# Design review: a minibinder against a Thermoplasma volcanium phosphatase

A loop tyrosine, set just after a proline and bracketed with it by two cysteines, marked the site on the target, the probable D-glycero-D-manno-heptose-1,7-bisphosphate 7-phosphatase of Thermoplasma volcanium. Every structure and outcome here was computed, and none was confirmed by experiment.

Target sequence: MKTLFIDRDGTINKDCPYCHNPSDLFIYPDAVDLLQRYQDDGFRIIIVTNQSGIGRGYFTESQFKEFSDFMNDKLKENGIVISAIYYCPHKPEDSCNCRKPETGLFSEVLEDYKVDIPSSIVVGDRNEIDGEFARRIKLPFRLLRH

Starting binder, 74 residues: QKLSEKQRLAIVEHFLRKLKEKGMSEEEYDELKDMLMSSDEEDFRRSMKNIYQILKKLMGSSIIGLEEFFKLLQ

The predicted pose of the binder on its target:
Amino acid sequence: MKTLFIDRDGTINKDCPYCHNPSDLFIYPDAVDLLQRYQDDGFRIIIVTNQSGIGRGYFTESQFKEFSDFMNDKLKENGIVISAIYYCPHKPEDSCNCRKPETGLFSEVLEDYKVDIPSSIVVGDRNEIDGEFARRIKLPFRLLRH
Amino acid sequence: QKLSEKQRLAIVEHFLRKLKEKGMSEEEYDELKDMLMSSDEEDFRRSMKNIYQILKKLMGSSIIGLEEFFKLLQ
Repeated sequence: MKTLFIDRDGTINKDCPYCHNPSDLFIYPDAVDLLQRYQDDGFRIIIVTNQSGIGRGYFTESQFKEFSDFMNDKLKENGIVISAIYYCPHKPEDSCNCRKPETGLFSEVLEDYKVDIPSSIVVGDRNEIDGEFARRIKLPFRLLRH
Repeated sequence: QKLSEKQRLAIVEHFLRKLKEKGMSEEEYDELKDMLMSSDEEDFRRSMKNIYQILKKLMGSSIIGLEEFFKLLQ
């Protein structure tokens, strides 16, 4: 199945540093429009996000999941279904294999989903992170800025 | 009620310095400061209130020197 790999913060929702409270969520209207068009064109939507606030102890994995569930429910009110969220909880200094532009989260998706790689794409708001992630996994990249 | 740029900078630097003392990298500090200083008033207040609550959690009940800045966010 062709898959849209999309960044979360600054791409789907307005950047709010380490925000984890559902009341702080703001979803960009042009992100909704983009997600709708890809879904209507038969794409599965998978979120791939770096969440260093977990590794720093600023919020818990449980708080992250609550915020994520709330966001997915809001997107569903607009007819958008998020198939899965993959996240890296690590600090940059941990030098893990899963913090974008490292490709570990993509490998995890491939273990769980049959992806039609030639027909898939990456969307994000940062060339040096999301664009480099796309380059390393050999997918096209689309920049979305607000 | 609107914060001046000097007030914004003072709040950001005092709050983020405490996060840096708790292990935030210089690169993450600079990126976060730039984002916060470029945000609109509502986004700034929301972000700094969230960071204050994180600092309260990390430092326990001892938020020495930050309470006066937090009052500006109210």

The binder's second and third helices met the target loop around Pro17 and Tyr18. The end of its first helix and the following loop reached target Arg56 and Tyr58. Each variant was made from the baseline, the best design up to that point, and mutations were carried forward only where stated.

1. Met24Leu with Gln53Arg was predicted to preserve the baseline's affinity. In the binder's loop, methionine had rested against target Tyr18, whereas leucine only grazed Tyr18, Arg56 and Tyr58. Position 53, in helix 3, made no lasting contact either way. Binder Glu28 lost its hydrogen bond to target Tyr18 at no apparent cost.

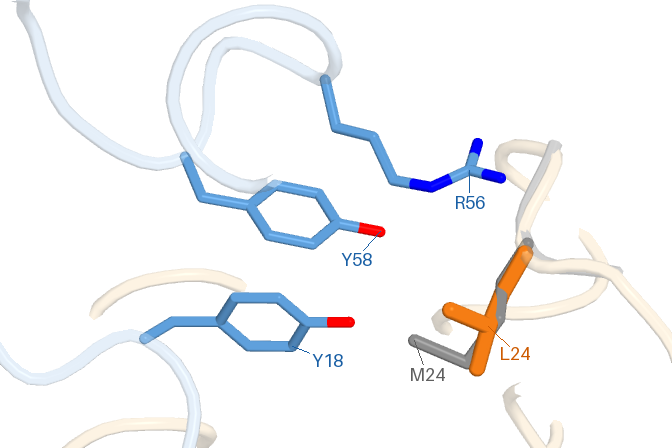
Met24Leu beside target Tyr18, Arg56 and Tyr58, with the old side chain gray, the new one orange and target residues blue. The close-ups each come from a single predicted structure, whose polar contacts are dashed; the discussion ignores those that don't recur across predictions.

2. Following Asn50Trp, the complex showed severely impaired predicted binding. From helix 3, the asparagine had hydrogen-bonded to the backbone of target Pro17 and Tyr18 and touched Cys19. With tryptophan, the binder could not be placed reliably. The large ring probably neither fitted nor replaced the amide's bonds.

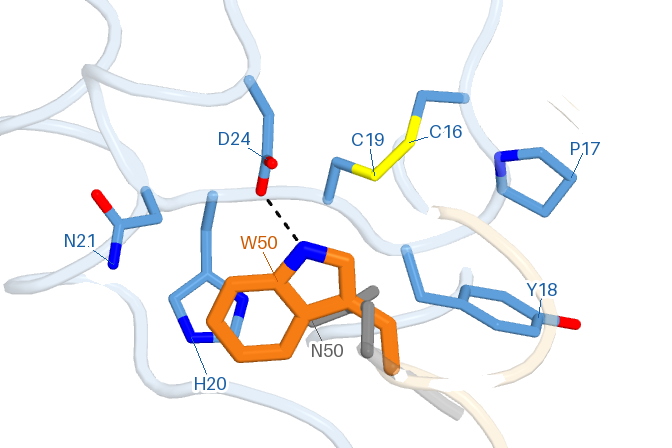
Asn50Trp with target Pro17, Tyr18, Cys19 and their neighbors.

3. With Lys57Ser in place, the binder was expected to bind about as well as before. The helix 3 lysine had only brushed target Gln63, and serine made no steady contact, so there seemed little to lose.

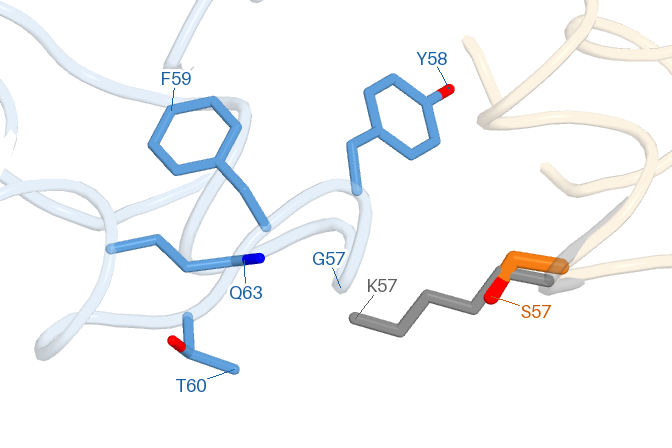
Lys57Ser with target Tyr58, Thr60 and Gln63.

4. Glu28Tyr with Arg46Val made for a far worse predicted binder, with no dependable pose. Binder Glu28, in helix 2, had formed a salt bridge with target Arg56 and a hydrogen bond with Tyr18. Binder Arg46, in helix 3, had lain against target Cys16 and Asp24. Either loss could have been responsible.

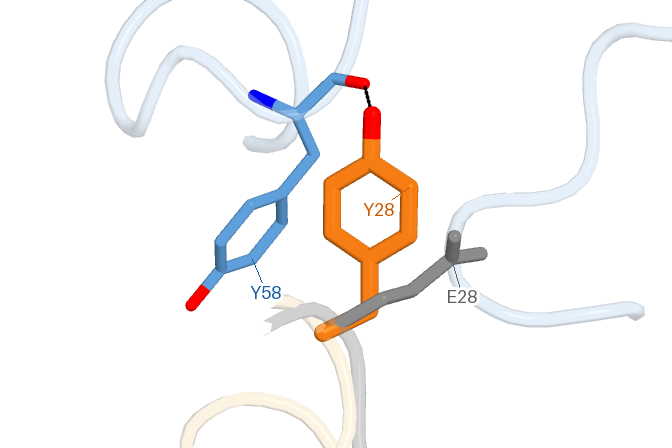
Glu28Tyr with target Tyr58, the old binder overlaid on the new pose.

5. For Glu28Leu with Leu32Asp, the computed result was a large loss of binding. The pose was again uncertain. Leucine could not keep the salt bridge to target Arg56, and aspartate put a charge where helix 2 had covered the nonpolar ring of target Pro17. The two effects were not separated.

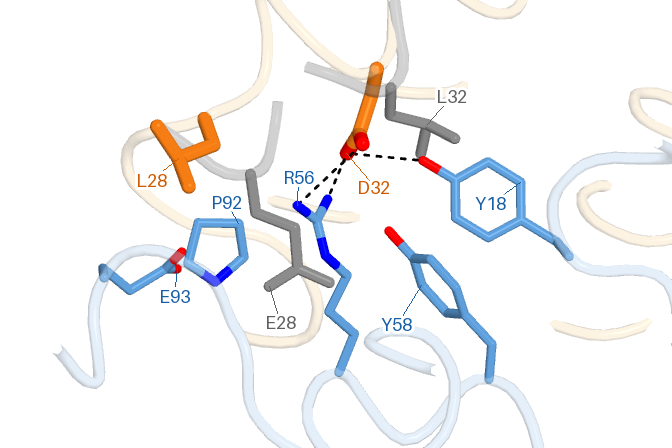
Glu28Leu and Leu32Asp with target Tyr18, Arg56 and Glu93, the old binder overlaid on the new pose.

6. Lys57Tyr made no real difference to predicted complex formation. It exchanged a glancing contact with target Gln63 for one with Gly57. Together with the serine result, this suggested a tolerant position at the interface's edge.

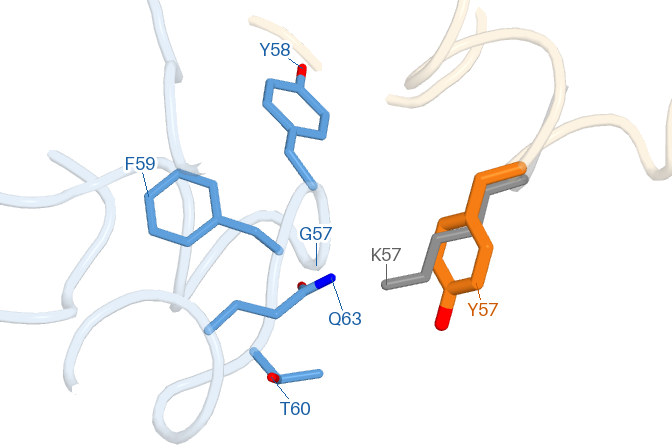
Lys57Tyr with target Gly57, Tyr58 and Gln63.

7. Asp43Trp, Arg46His and Asn50Met, all in helix 3, were together predicted to leave affinity about level. Tryptophan gave up a salt bridge to target Lys14 but spread over Lys14, Asp15, Cys16 and Phe26, bonding to the Asp15 backbone. Histidine hydrogen-bonded to target Asp24. Methionine lay against target Cys19 and His20 without the asparagine's backbone bonds. Gains and losses may have cancelled.

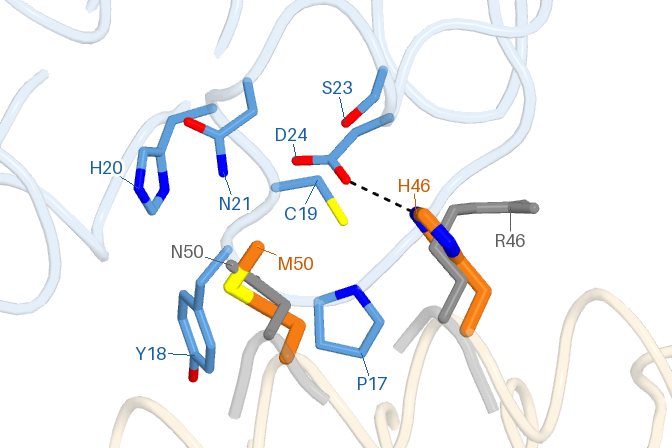
Asn50Met and Arg46His with target Cys19, His20 and Asp24.

8. After Leu58Gln, modelled binding weakened. This helix 3 position still touched target Tyr58 and gained a hydrogen bond to the Arg56 backbone, but binder Gly23 lost its own bond to that arginine. A nonpolar side chain probably suited the tyrosine ring better.

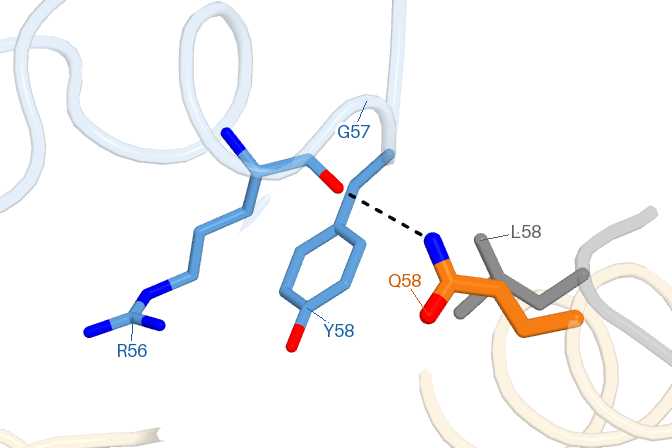
Leu58Gln with target Arg56, Gly57 and Tyr58.

9. Carrying Asn50His, the binder was expected to bind less well. Histidine kept the backbone hydrogen bond to target Tyr18 but not the one to Pro17, and some packing elsewhere fell away. The compact amide appeared better shaped to reach both.

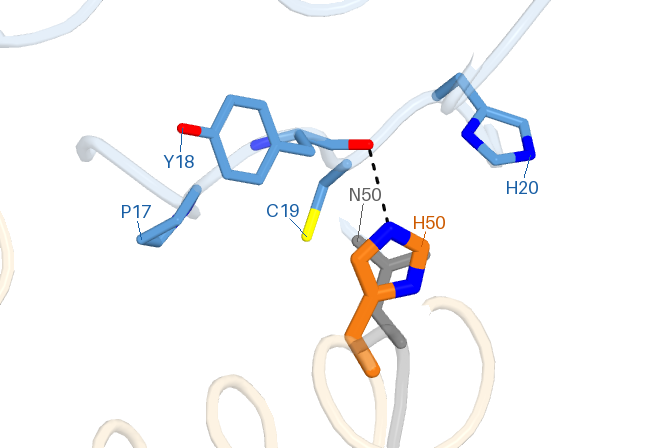
Asn50His with target Pro17, Tyr18, Cys19 and His20.

10. Lys22Asp made for a better predicted binder and entered the baseline. At the end of helix 1, lysine had made no stable contact, and aspartate only skimmed target Arg56 and Tyr58. Such light contact explained little, but swapping a positive charge for a negative one near the arginine plausibly helped.

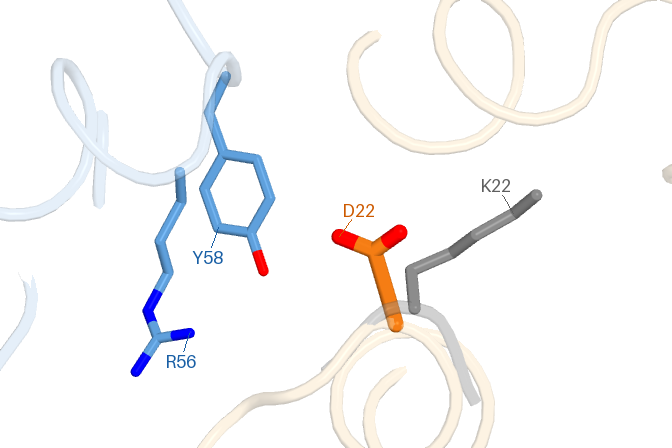
Lys22Asp with target Arg56 and Tyr58.

11. The computed result of Met24Glu was a loss of binding. In the new baseline, methionine lay against target Tyr18 and Arg56. Glutamate kept both contacts and added hydrogen bonds to target Tyr18 and Tyr58, while binder Glu28 lost its Tyr18 bond. The new bonds may not have repaid the cost of stripping water from a carboxylate.

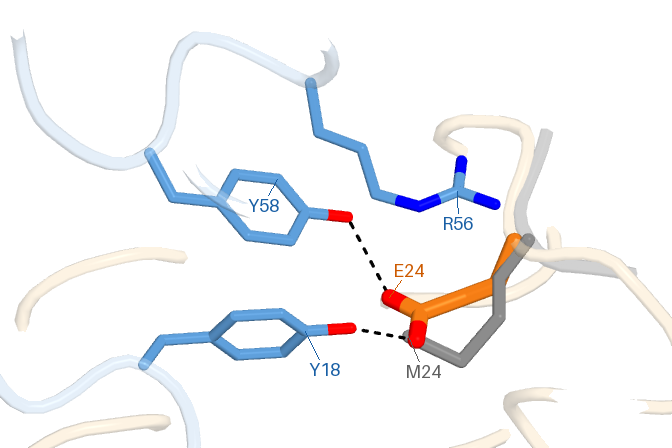
Met24Glu with target Tyr18, Arg56 and Tyr58.

12. Met24Gln with Ser47Phe set back predicted complex formation. Glutamine also bonded to both target tyrosines but stopped packing against Tyr18. In helix 3, phenylalanine pressed on target Cys16 and Pro17, which serine had scarcely reached. The result fitted a nonpolar preference at binder position 24, though phenylalanine could have contributed.

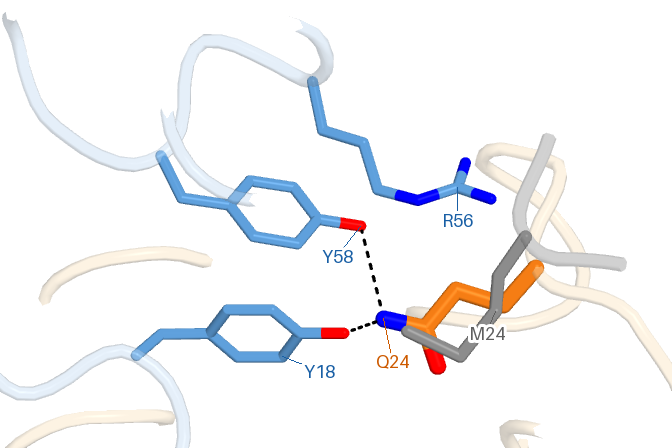
Met24Gln with target Tyr18, Arg56 and Tyr58.

13. Glu28His with Asn50Met was predicted to reduce affinity sharply, and no trustworthy pose emerged. The pair removed both the acid that engaged target Arg56, Tyr18 and Ser52 and the amide that held the target loop's backbone. Methionine had been tolerated in variant 7, which cast suspicion on histidine, although its companions there may have compensated.

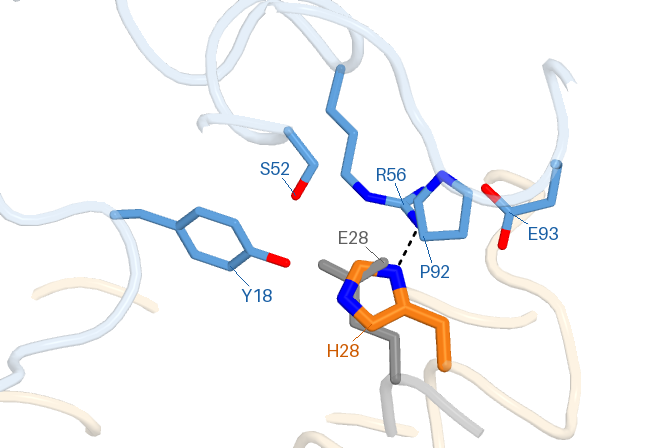
Glu28His with target Tyr18, Ser52 and Arg56.

14. Following Ile51Phe, modelled binding was much poorer. The helix 3 isoleucine had made no consistent target contact. Phenylalanine reached target Pro17 and Tyr18, but binder Ile54 came off Tyr18, and binder Met24 and Glu28 also lost packing. The ring probably crowded its neighbors out of place.

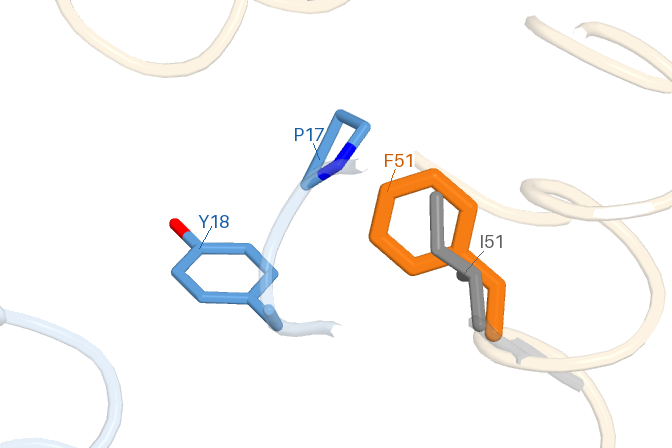
Ile51Phe with target Pro17 and Tyr18.

15. With Ser62Gly in place, expected binding stayed about the same. Neither residue engaged the target from this helix 4 position, and the contacts that shifted elsewhere had no evident net effect.

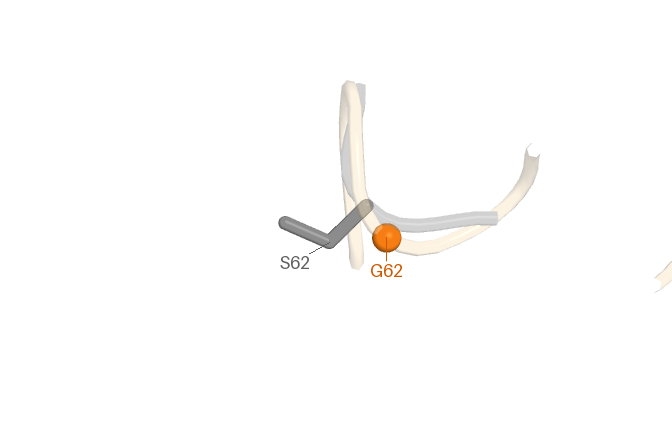
Ser62Gly, with no target residue close enough to be drawn.

16. Glu28Phe with Ile54Val made for a much weaker predicted binder. Phenylalanine still touched target Pro92 but lost the Arg56 salt bridge and the bonds to Tyr18 and Ser52. In helix 3, the shorter valine kept target Tyr58 but no longer reached Tyr18. Every replacement of binder Glu28 had fared very badly, though always alongside another mutation.

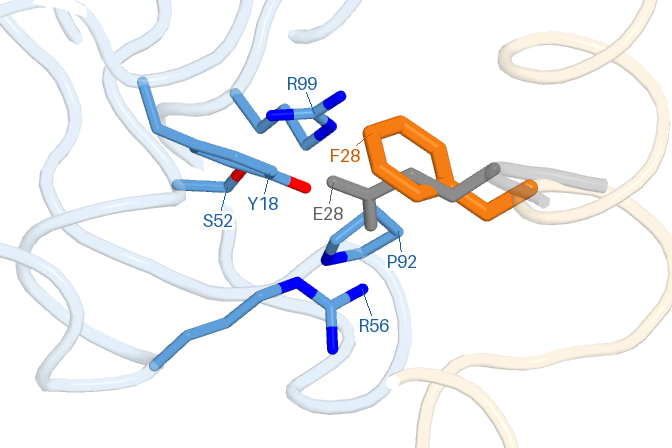
Glu28Phe with target Tyr18, Ser52, Arg56 and Pro92.

17. For His14Glu, Met24Leu and Ser25Thr, the computed result was improved binding, and all three joined the baseline. Binder position 14, in helix 1, had no steady target contact. In the loop, leucine kept target Arg56 but not Tyr18, and threonine, like serine, only grazed Arg56 and Glu93. Binder Glu28 even lost its bonds to target Tyr18 and Ser52. The contacts did not explain the gain, and no single mutation could be credited.

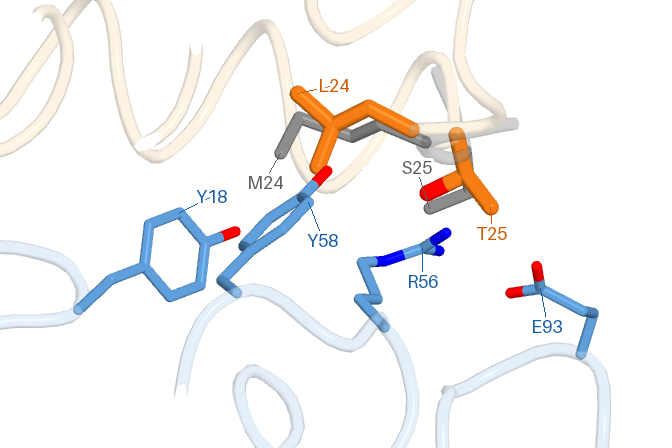
Met24Leu and Ser25Thr with target Tyr18, Arg56 and Glu93.

18. Leu32His with Leu36Val brought a slight gain in predicted complex formation, and both were kept. The two helix 2 positions stayed against target Pro17, and histidine added a hydrogen bond to Tyr18 while preserving the packing there. Binder Leu24 also settled against that tyrosine, and binder Asp22 bonded to target Tyr58. A ring able to both pack and bond may have helped, but valine's share was unknown.

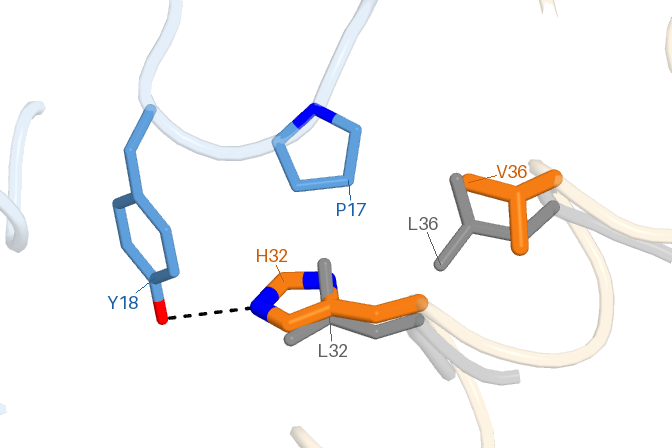
Leu32His and Leu36Val with target Pro17 and Tyr18.

19. Glu31Gln, Met35Val and Ile54Asp were together predicted to reduce affinity greatly. In helix 2, binder Glu31 had paired with target Arg126, and binder Met35 had covered target Asp15, Cys16 and Pro17. The binder shifted to a different pose, with glutamine near target Asp9, valine against target Phe59, Phe64 and Phe67, and aspartate bonded to target Tyr58 but away from Tyr18. Losing a salt bridge and nonpolar packing together probably undid the original fit.

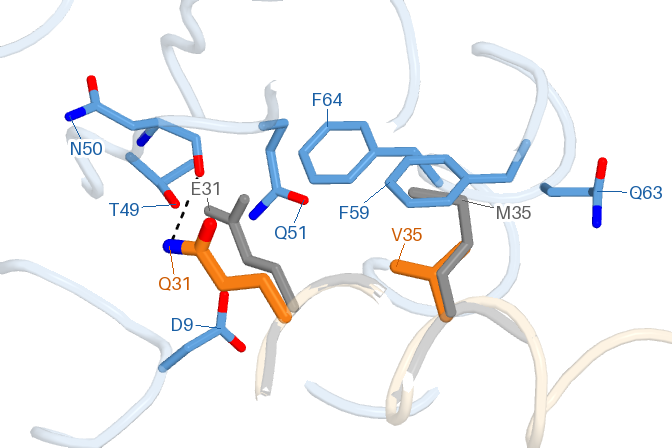
Met35Val and Glu31Gln with target Asp9, Phe59 and Phe64, the old binder overlaid on the new pose.

The best design was variant 18, which carried His14Glu, Lys22Asp, Met24Leu, Ser25Thr, Leu32His and Leu36Val. It was predicted to bind far better than the start, with a confidently modelled interface.

Final sequence: QKLSEKQRLAIVEEFLRKLKEDGLTEEEYDEHKDMVMSSDEEDFRRSMKNIYQILKKLMGSSIIGLEEFFKLLQ

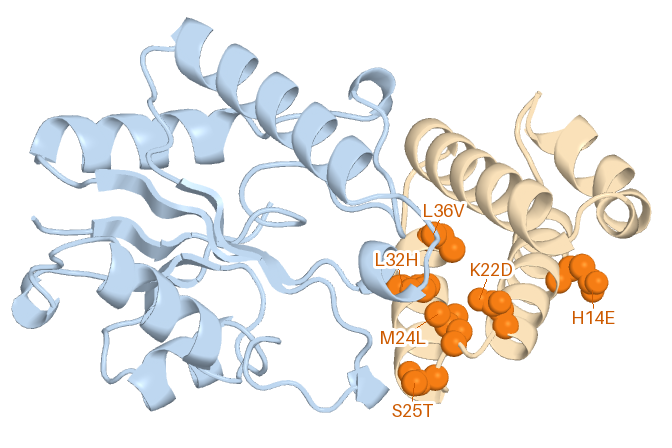
The whole final complex, with the target pale blue, the binder pale orange and side chains that differ from the start as orange spheres.

Overall, the predictions favored a close, mostly nonpolar fit around target Pro17, Tyr18 and Tyr58. Binder Met35, Val36 and Ile51 covered the proline, while binder Leu19, Leu24, Ile54 and Leu58 met the tyrosines. Among the binder's polar positions, they favored asparagine at 50 for the target loop's backbone, acids at 22 and probably 28 near target Arg56, and more tentatively histidine at 32. Binder Glu31 and Asp43 formed salt bridges to target Arg126 and Lys14, neither tested alone, and binder positions 53, 57 and 62 tolerated the changes tried.

The predictions disfavored rings at binder positions 50 and 51, glutamate and perhaps glutamine at 24, glutamine at 58, and the combinations that removed Glu28 or put aspartate at 32 or 54. An extra hydrogen bond often failed to improve predicted binding when it came at the price of a well-packed nonpolar side chain.